The target, an endonuclease domain-containing protein from Bacillota, presents a mixed chemical problem. Its site spans helices and loops where aromatic rings, a proline and a cysteine lie among charged and polar side chains. A binder has to cover the greasy surface without leaving the neighbouring polar groups buried and unpaired.

Target sequence: MTGKHNKELTPIARRLRKDMTKEERHLWYDFLRGYPIRFLRQKVVGKYVVDFYCAAANLVVELDGSQHFEDAGRVCDAARTKFLQKYGLRVLRFANNDVMKNFEGVCTAIDKAVQEGMELLP

The starting binder, a nanobody of 117 residues: QLQLVESGGGLVQAGGSMRLSCAASGSFKTSTWGWHRQAPGKQRELVAAIFLGTYTMDDSVKGRFTISRDNTKNTVYLQMNSLKVEDTAVYYCARSDPFNLSEFTYWGQGTQVTVSS

Folding the sequences together gives this model.
Amino acid sequence: MTGKHNKELTPIARRLRKDMTKEERHLWYDFLRGYPIRFLRQKVVGKYVVDFYCAAANLVVELDGSQHFEDAGRVCDAARTKFLQKYGLRVLRFANNDVMKNFEGVCTAIDKAVQEGMELLP
Amino acid sequence: QLQLVESGGGLVQAGGSMRLSCAASGSFKTSTWGWHRQAPGKQRELVAAIFLGTYTMDDSVKGRFTISRDNTKNTVYLQMNSLKVEDTAVYYCARSDPFNLSEFTYWGQGTQVTVSS
Repeated sequence: MTGKHNKELTPIARRLRKDMTKEERHLWYDFLRGYPIRFLRQKVVGKYVVDFYCAAANLVVELDGSQHFEDAGRVCDAARTKFLQKYGLRVLRFANNDVMKNFEGVCTAIDKAVQEGMELLP
Repeated sequence: QLQLVESGGGLVQAGGSMRLSCAASGSFKTSTWGWHRQAPGKQRELVAAIFLGTYTMDDSVKGRFTISRDNTKNTVYLQMNSLKVEDTAVYYCARSDPFNLSEFTYWGQGTQVTVSS
């Protein structure tokens, strides 16, 4: 019988996590927390902390918190995505404005990605 | 404003099958639907939830119950097979508000399901 306390965060994971943005809180509290398939928030994957993670679908969902399109920011996103893909994870990104202004569309896209990911995992 | 009407309940012998339906009145936005049940003397528990085509079932009913929806009829169903006396409860349909898909805001009045041995 597995113990229920084995899900406590490591001290390092606690220190790497940050306060969620209002967009991240909107997506978590108003959708992902109650979604039929479990999501975790602020999951540590290697050297990164990803916004939302669905193990059943090998899916990472990330919100683009920047309203600026800087070259350095775009390079970091690409490297982050390549790293996560090496872990076998699909990365789905949404702009913060999409979360606030097209919430239904974001939720629908996430649901489709979860179903696609689960179909690949017997 | 939004009303949920359950139907299909009643008396059934153990081992039998029954299909519950829940129809919503009013505007039809994307929502999370749930079936809950409350047995006498027990707390209400989630039986199944569905968002679009993705669903979950409580472990106690996996393999016996199926949740589905028909978006064109704004209706959700709970197909209950291999019924047991322990499934006796009032079954409630619930639906989320479109702006908060993680909480059930609207509830039906409930329909009694009684499984006799």

All structures and binding outcomes here are computed predictions rather than measurements. Numbering runs sequentially along each chain and follows no antibody scheme.

At the start, the binder's CDR2 loop rests F51 against target F31, Y35, P36, C107 and D111. CDR3 runs along target Y29, D30, F31 and R33, while T30 in CDR1 hydrogen-bonds to target E104. Each design changes the best binder so far, called the parent sequence.

What do P98->T and F99->Y do in CDR3?

Result: The predicted effect is positive, and this becomes the parent sequence. Both old residues only graze the target. Now T98 rests on target D30, while Y99 pairs backbones with D30, lies against target F31 and F103, and hydrogen-bonds to E104. The pose shifts, drawing binder L52 onto target F31 and C107 and taking binder T30 off E104. Seating a ring among the target's aromatics plausibly helps, though either change could be responsible.

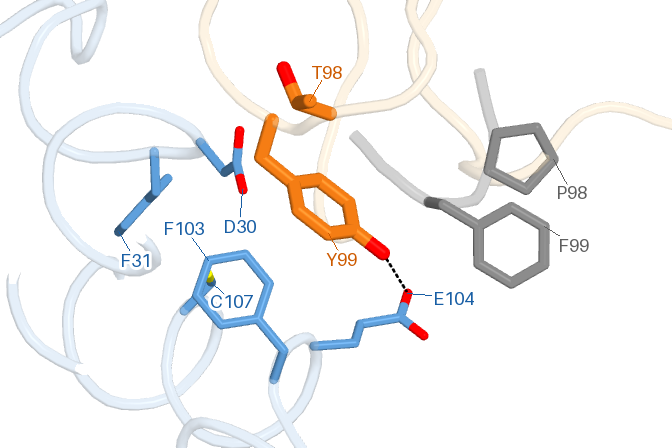
F99->Y and P98->T by target D30, F31, F103 and E104, with old side chains gray (overlaid on the new pose), new ones orange and target residues blue. Each close-up shows one of several predicted models, with close polar atoms joined by dashes; the text follows the consensus of the predictions, so the two can differ.

How does the binder fare with T56->D in CDR2 and T98->R in CDR3?

Result: It scores far below the parent sequence and cannot be placed reliably. The threonines it gives up touch target P36 and D30, respectively. Aspartate may be costly to strip of water beside a proline, and arginine may be too long to fit despite the nearby acid.

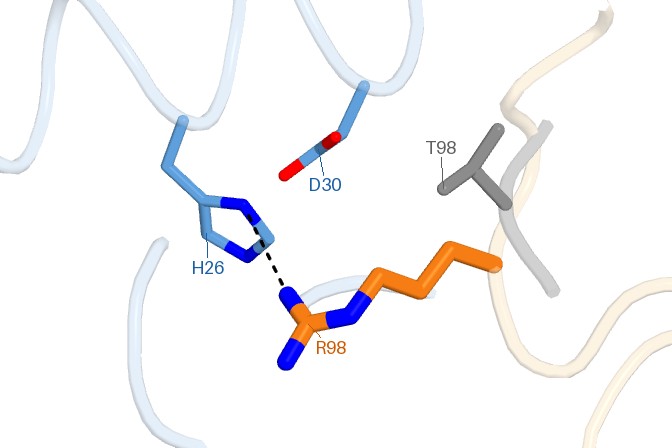
T98->R with target H26 and D30.

What follows from T54->Y in CDR2 and Y99->F in CDR3?

Result: Predicted binding is greatly reduced, with no dependable binding arrangement. Binder T54 only brushes target D111 and Q115, where a large ring might crowd the interface. Phenylalanine at 99 keeps the ring but lacks a hydroxyl to offer target E104. The two effects cannot be separated.

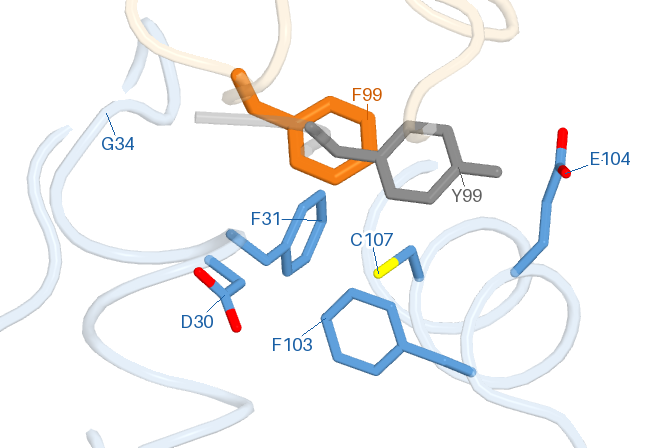
Y99->F among target F31, F103, E104 and C107.

How do T98->I and L101->I affect CDR3?

Result: This design scores far below the parent sequence and finds no settled position. In the parent, T98 contacts target D30 and L101 contacts target P36. Isoleucine at 98 would put a greasy group beside an acid, but these contacts do not explain so large a loss.

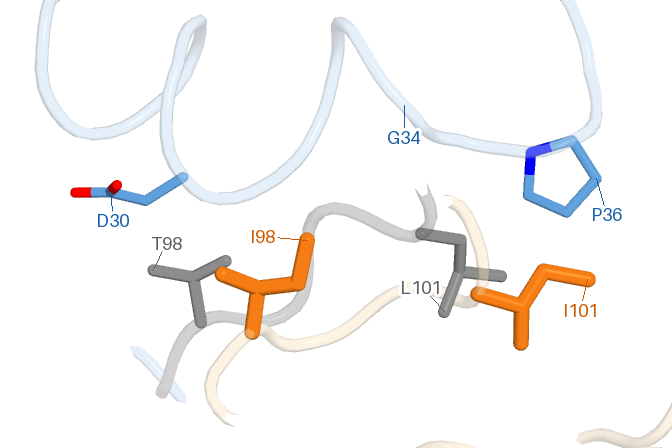
L101->I and T98->I with target D30, G34 and P36.

What if CDR3 takes Y99->T and S102->Q?

Result: The predicted effect is strongly negative, and the binder's position becomes uncertain. Binder S102 makes only glancing contact with target R33 and G34, whereas Y99 spreads across target F31, F103 and E104. Threonine probably covers that surface poorly, although the longer glutamine may also interfere.

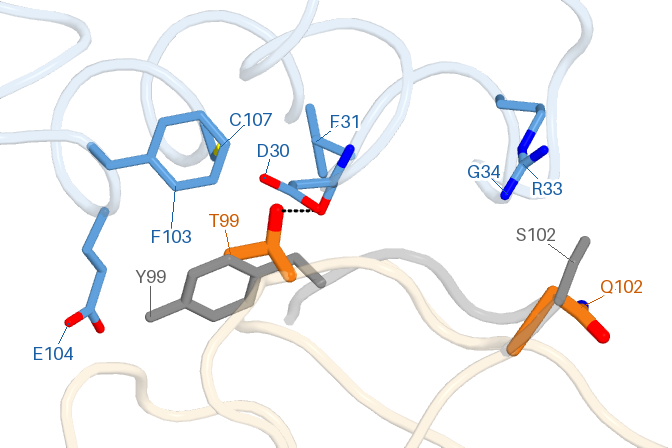
Y99->T and S102->Q with target F31, R33, G34 and F103.

What comes of S31->W in CDR1 with L52->Q in CDR2?

Result: Predicted binding drops sharply, and no trustworthy placement emerges. Binder S31 just reaches target E104, and L52 lies on target F31 and C107. Glutamine would bring a polar amide to that nonpolar patch, while tryptophan adds considerable bulk at the rim. Either could disturb the fit.

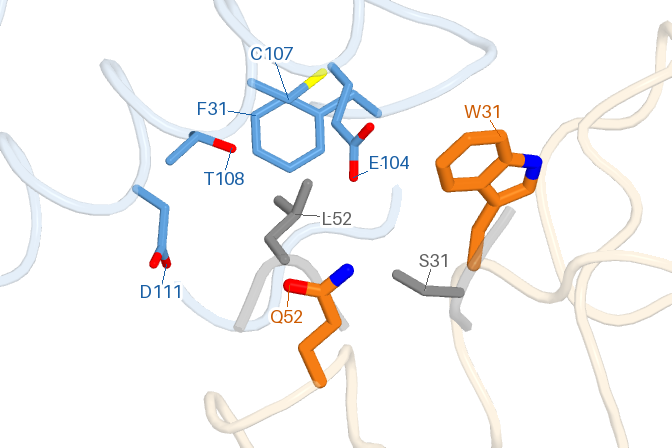
L52->Q and S31->W, overlaid on the parent's pose, with target F31, E104 and C107.

How does CDR3 respond to N100->L, L101->V and E103->D?

Result: The design scores far below its parent, with its docking unresolved. Binder N100 hydrogen-bonds to the backbone of target Y29 and G34, which a leucine side chain cannot do. The other changes shorten the residue resting on target P36 and the acid forming a salt bridge with target R33. Lost hydrogen bonds and shorter reach may both matter.

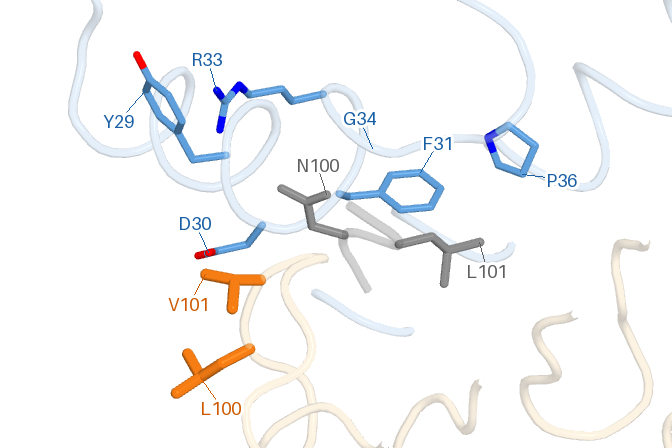
N100->L and L101->V, overlaid on the parent's pose, with target Y29, D30, G34 and P36.

What do F51->V, G53->S and Y55->T do in CDR2?

Result: Predicted binding is improved, and all three changes pass into the parent sequence. Valine keeps the phenylalanine's contacts with target Y35 and P36. Where glycine has no lasting contact, S53 hydrogen-bonds to target D111 through both backbone and side chain. Neither residue at 55 engages the target steadily.

Nearby, binder L52 extends onto target T108 and D111, and binder T54 gains a hydrogen bond to target Y35. In exchange, binder Y99 and N100 lose their hydrogen bonds to target E104 and G34, respectively. A smaller residue at 51 and a new donor at 53 may together let CDR2 settle closer to the helix.

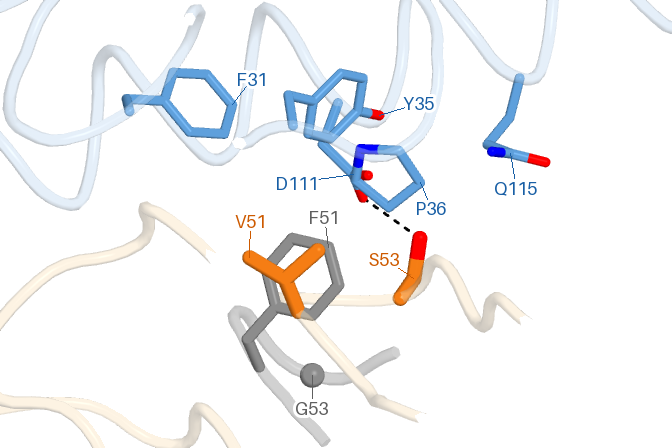
F51->V and G53->S with target Y35, P36 and D111.

What happens with V51->T and L52->T in CDR2?

Result: The predicted effect is strongly negative. In the parent, V51 covers target Y35 and P36, and L52 covers target F31, C107, T108 and D111. The variant docks differently, with T51 hydrogen-bonding to target D98 and T52 to target N102. Small polar side chains apparently suit the original patch poorly, and new hydrogen bonds elsewhere do not compensate.

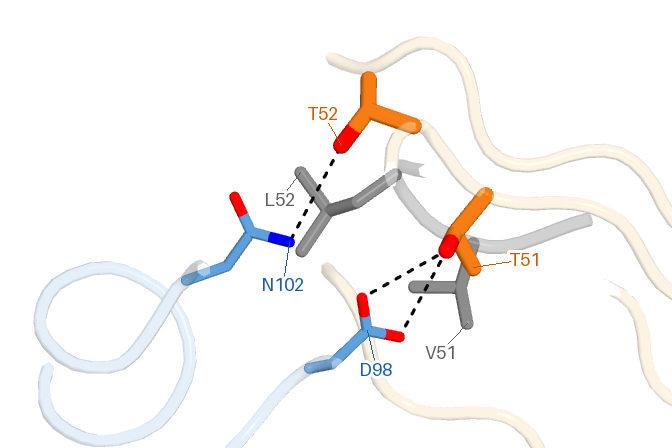
L52->T and V51->T by target D98 and N102, with the parent overlaid on the new pose.

Where do L52->A in CDR2 and L101->D in CDR3 leave the design?

Result: It scores far below the parent sequence, without a reliable pose. Alanine is probably too short to fill leucine's place against target F31 and C107. Binder L101 pairs backbones with target G34 and leans on P36, where aspartate would set a charge against a nonpolar ring.

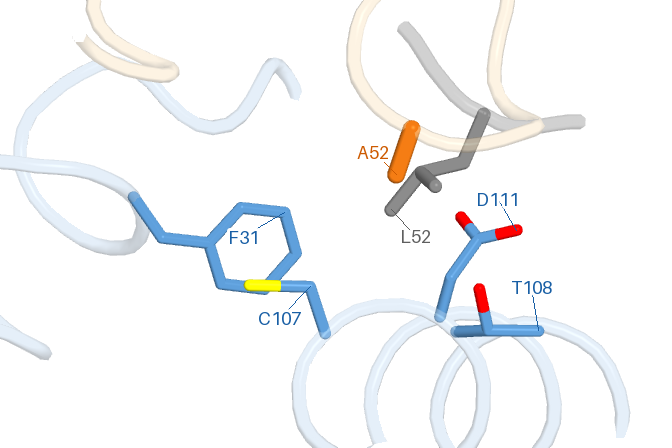
L52->A with target F31, C107, T108 and D111.

What is the effect of L101->I and E103->R in CDR3?

Result: Predicted binding is greatly improved, making this the new parent sequence. Isoleucine preserves leucine's contacts with target G34 and P36. Binder E103 sits close to the like charge of target D30, whereas R103 forms a salt bridge with it and hydrogen-bonds to the backbone of target Y29. Turning repulsion into attraction is the likelier explanation, although neither change is tested alone. L101->I also appears in the earlier loss with T98->I, so a poor combination need not condemn each of its parts.

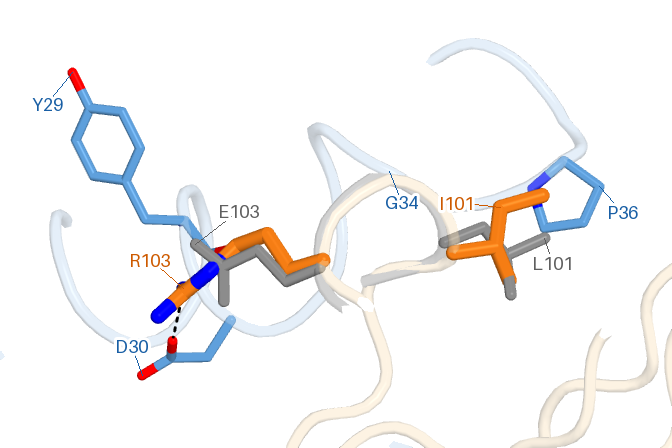
L101->I and E103->R with target Y29, D30, G34 and P36.

How do N100->S and R103->N play out in CDR3?

Result: The predicted effect is large and negative. Binder N100 hydrogen-bonds to the backbones of target Y29 and D30, but serine retains only a contact with target G34. Asparagine at 103 loses arginine's hold on Y29 and D30, and binder I101 slips off target P36. Both replacements seem too short to secure this end of the helix.

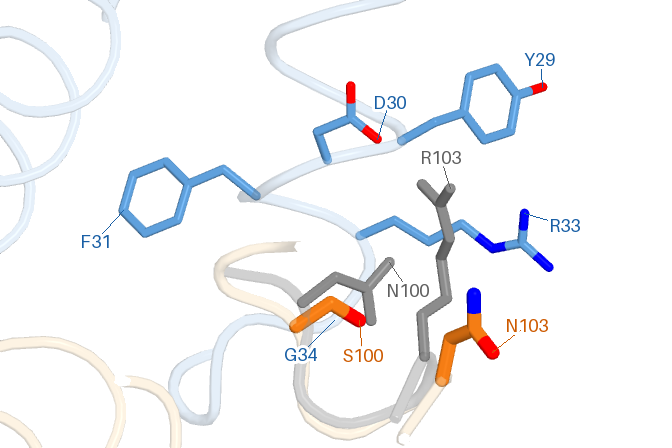
N100->S and R103->N with target Y29, D30 and G34.

What about L52->F in CDR2, joined by S102->V and R103->S in CDR3?

Result: This design scores far below its parent. Phenylalanine touches the same target residues as leucine, and valine at 102 stays as peripheral as serine. Serine at 103, however, gives up the bonds to target Y29 and D30, and binder Y99 leaves target C107. Losing arginine is the most evident cost, though the larger ring at 52 may contribute.

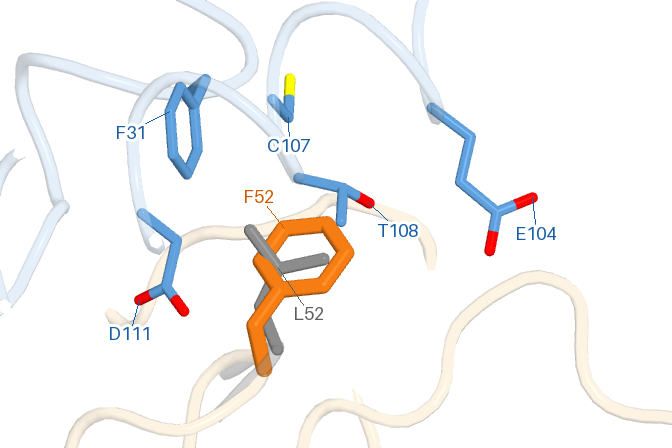
L52->F with target F31, C107, T108 and D111.

What if CDR3 combines T98->I, N100->S and R103->N?

Result: Predicted binding is reduced. Isoleucine rests on target D30 as threonine does, while S100 and N103 again forfeit the bonds to target Y29 and D30. The drop is milder than with those two changes alone, suggesting that isoleucine at 98 is not harmful in this setting. The contacts do not show why.

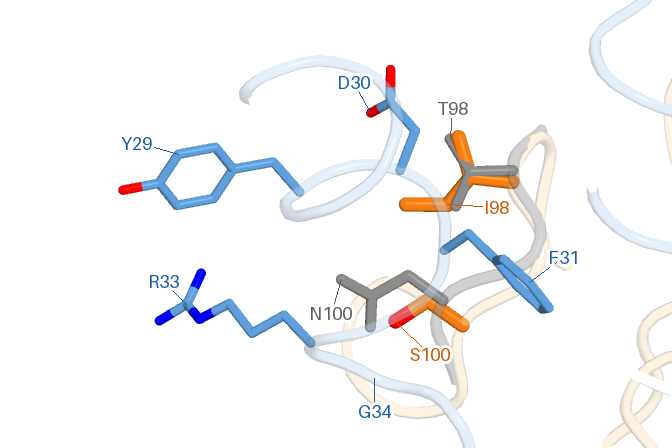
N100->S and T98->I with target Y29, D30 and G34.

How does the binder take S53->R in CDR2 and Y99->R in CDR3?

Result: The predicted effect is strongly negative, and its placement is left in doubt. Binder S53 hydrogen-bonds to target D111, and Y99 lies across target F31, F103, E104 and C107. Each arginine has an acid nearby, but opposite charge may not be enough where the site accommodates a small hydroxyl or a flat ring.

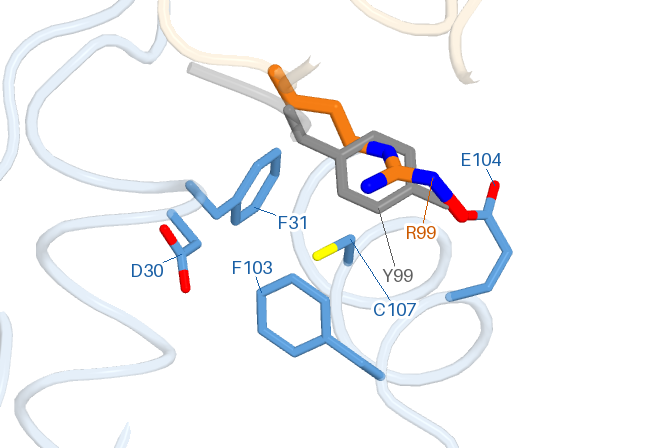
Y99->R with target F31, F103, E104 and C107.

What do Y99->N, N100->S and R103->K bring to CDR3?

Result: The design scores below the parent sequence. N99 touches target F31 and hydrogen-bonds to E104, but lacks tyrosine's contacts with target D30, F103 and C107. S100 again keeps only target G34. Lysine preserves arginine's charge yet makes no lasting contact, hinting that arginine's forked tip, or support from the neighbouring loop residues, matters too.

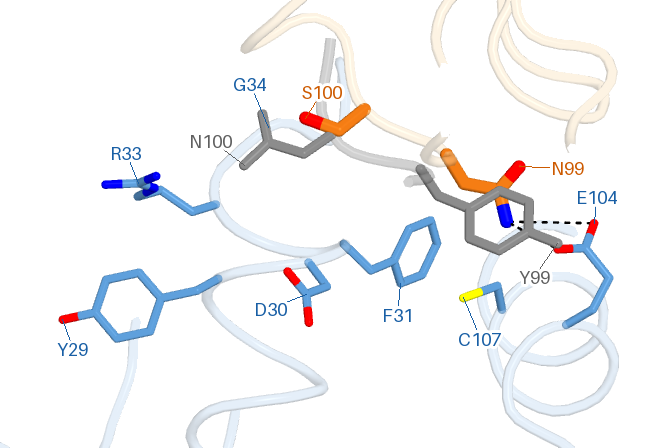
Y99->N and N100->S with target D30, F31, G34 and E104.

The best design overall carries F51->V, G53->S, Y55->T, P98->T, F99->Y, L101->I and E103->R. It scores far above the starting binder, and its interface is predicted with confidence.

Final sequence: QLQLVESGGGLVQAGGSMRLSCAASGSFKTSTWGWHRQAPGKQRELVAAIVLSTTTMDDSVKGRFTISRDNTKNTVYLQMNSLKVEDTAVYYCARSDTYNISRFTYWGQGTQVTVSS

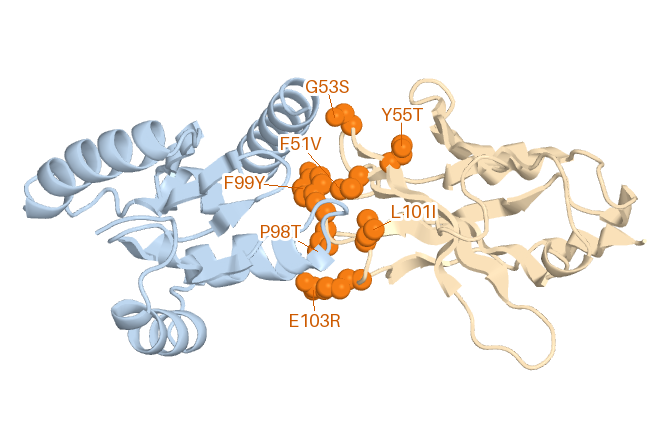
The whole final complex, with the target pale blue, the binder pale orange and side chains that differ from the start as orange spheres.

The predictions favor an interface shared between CDR2 and CDR3. In CDR2, they favor modest nonpolar side chains, with V51 on target Y35 and P36 and L52 on target F31 and C107. Beside these, small hydroxyl-bearing residues at binder 53 and 54 satisfy target D111.

In CDR3, the preference is for tyrosine at 99 against target F31 and F103, asparagine at 100 along the backbone of target Y29 and D30, isoleucine or leucine at 101 on target P36, and arginine at 103 paired with target D30.

Because the changes come in groups, the cautions are inferences. The predictions favor avoiding polar or very small residues at binder 52, loss of the ring at 99, shorter side chains at 100 and 103, and acids facing target D30 or P36.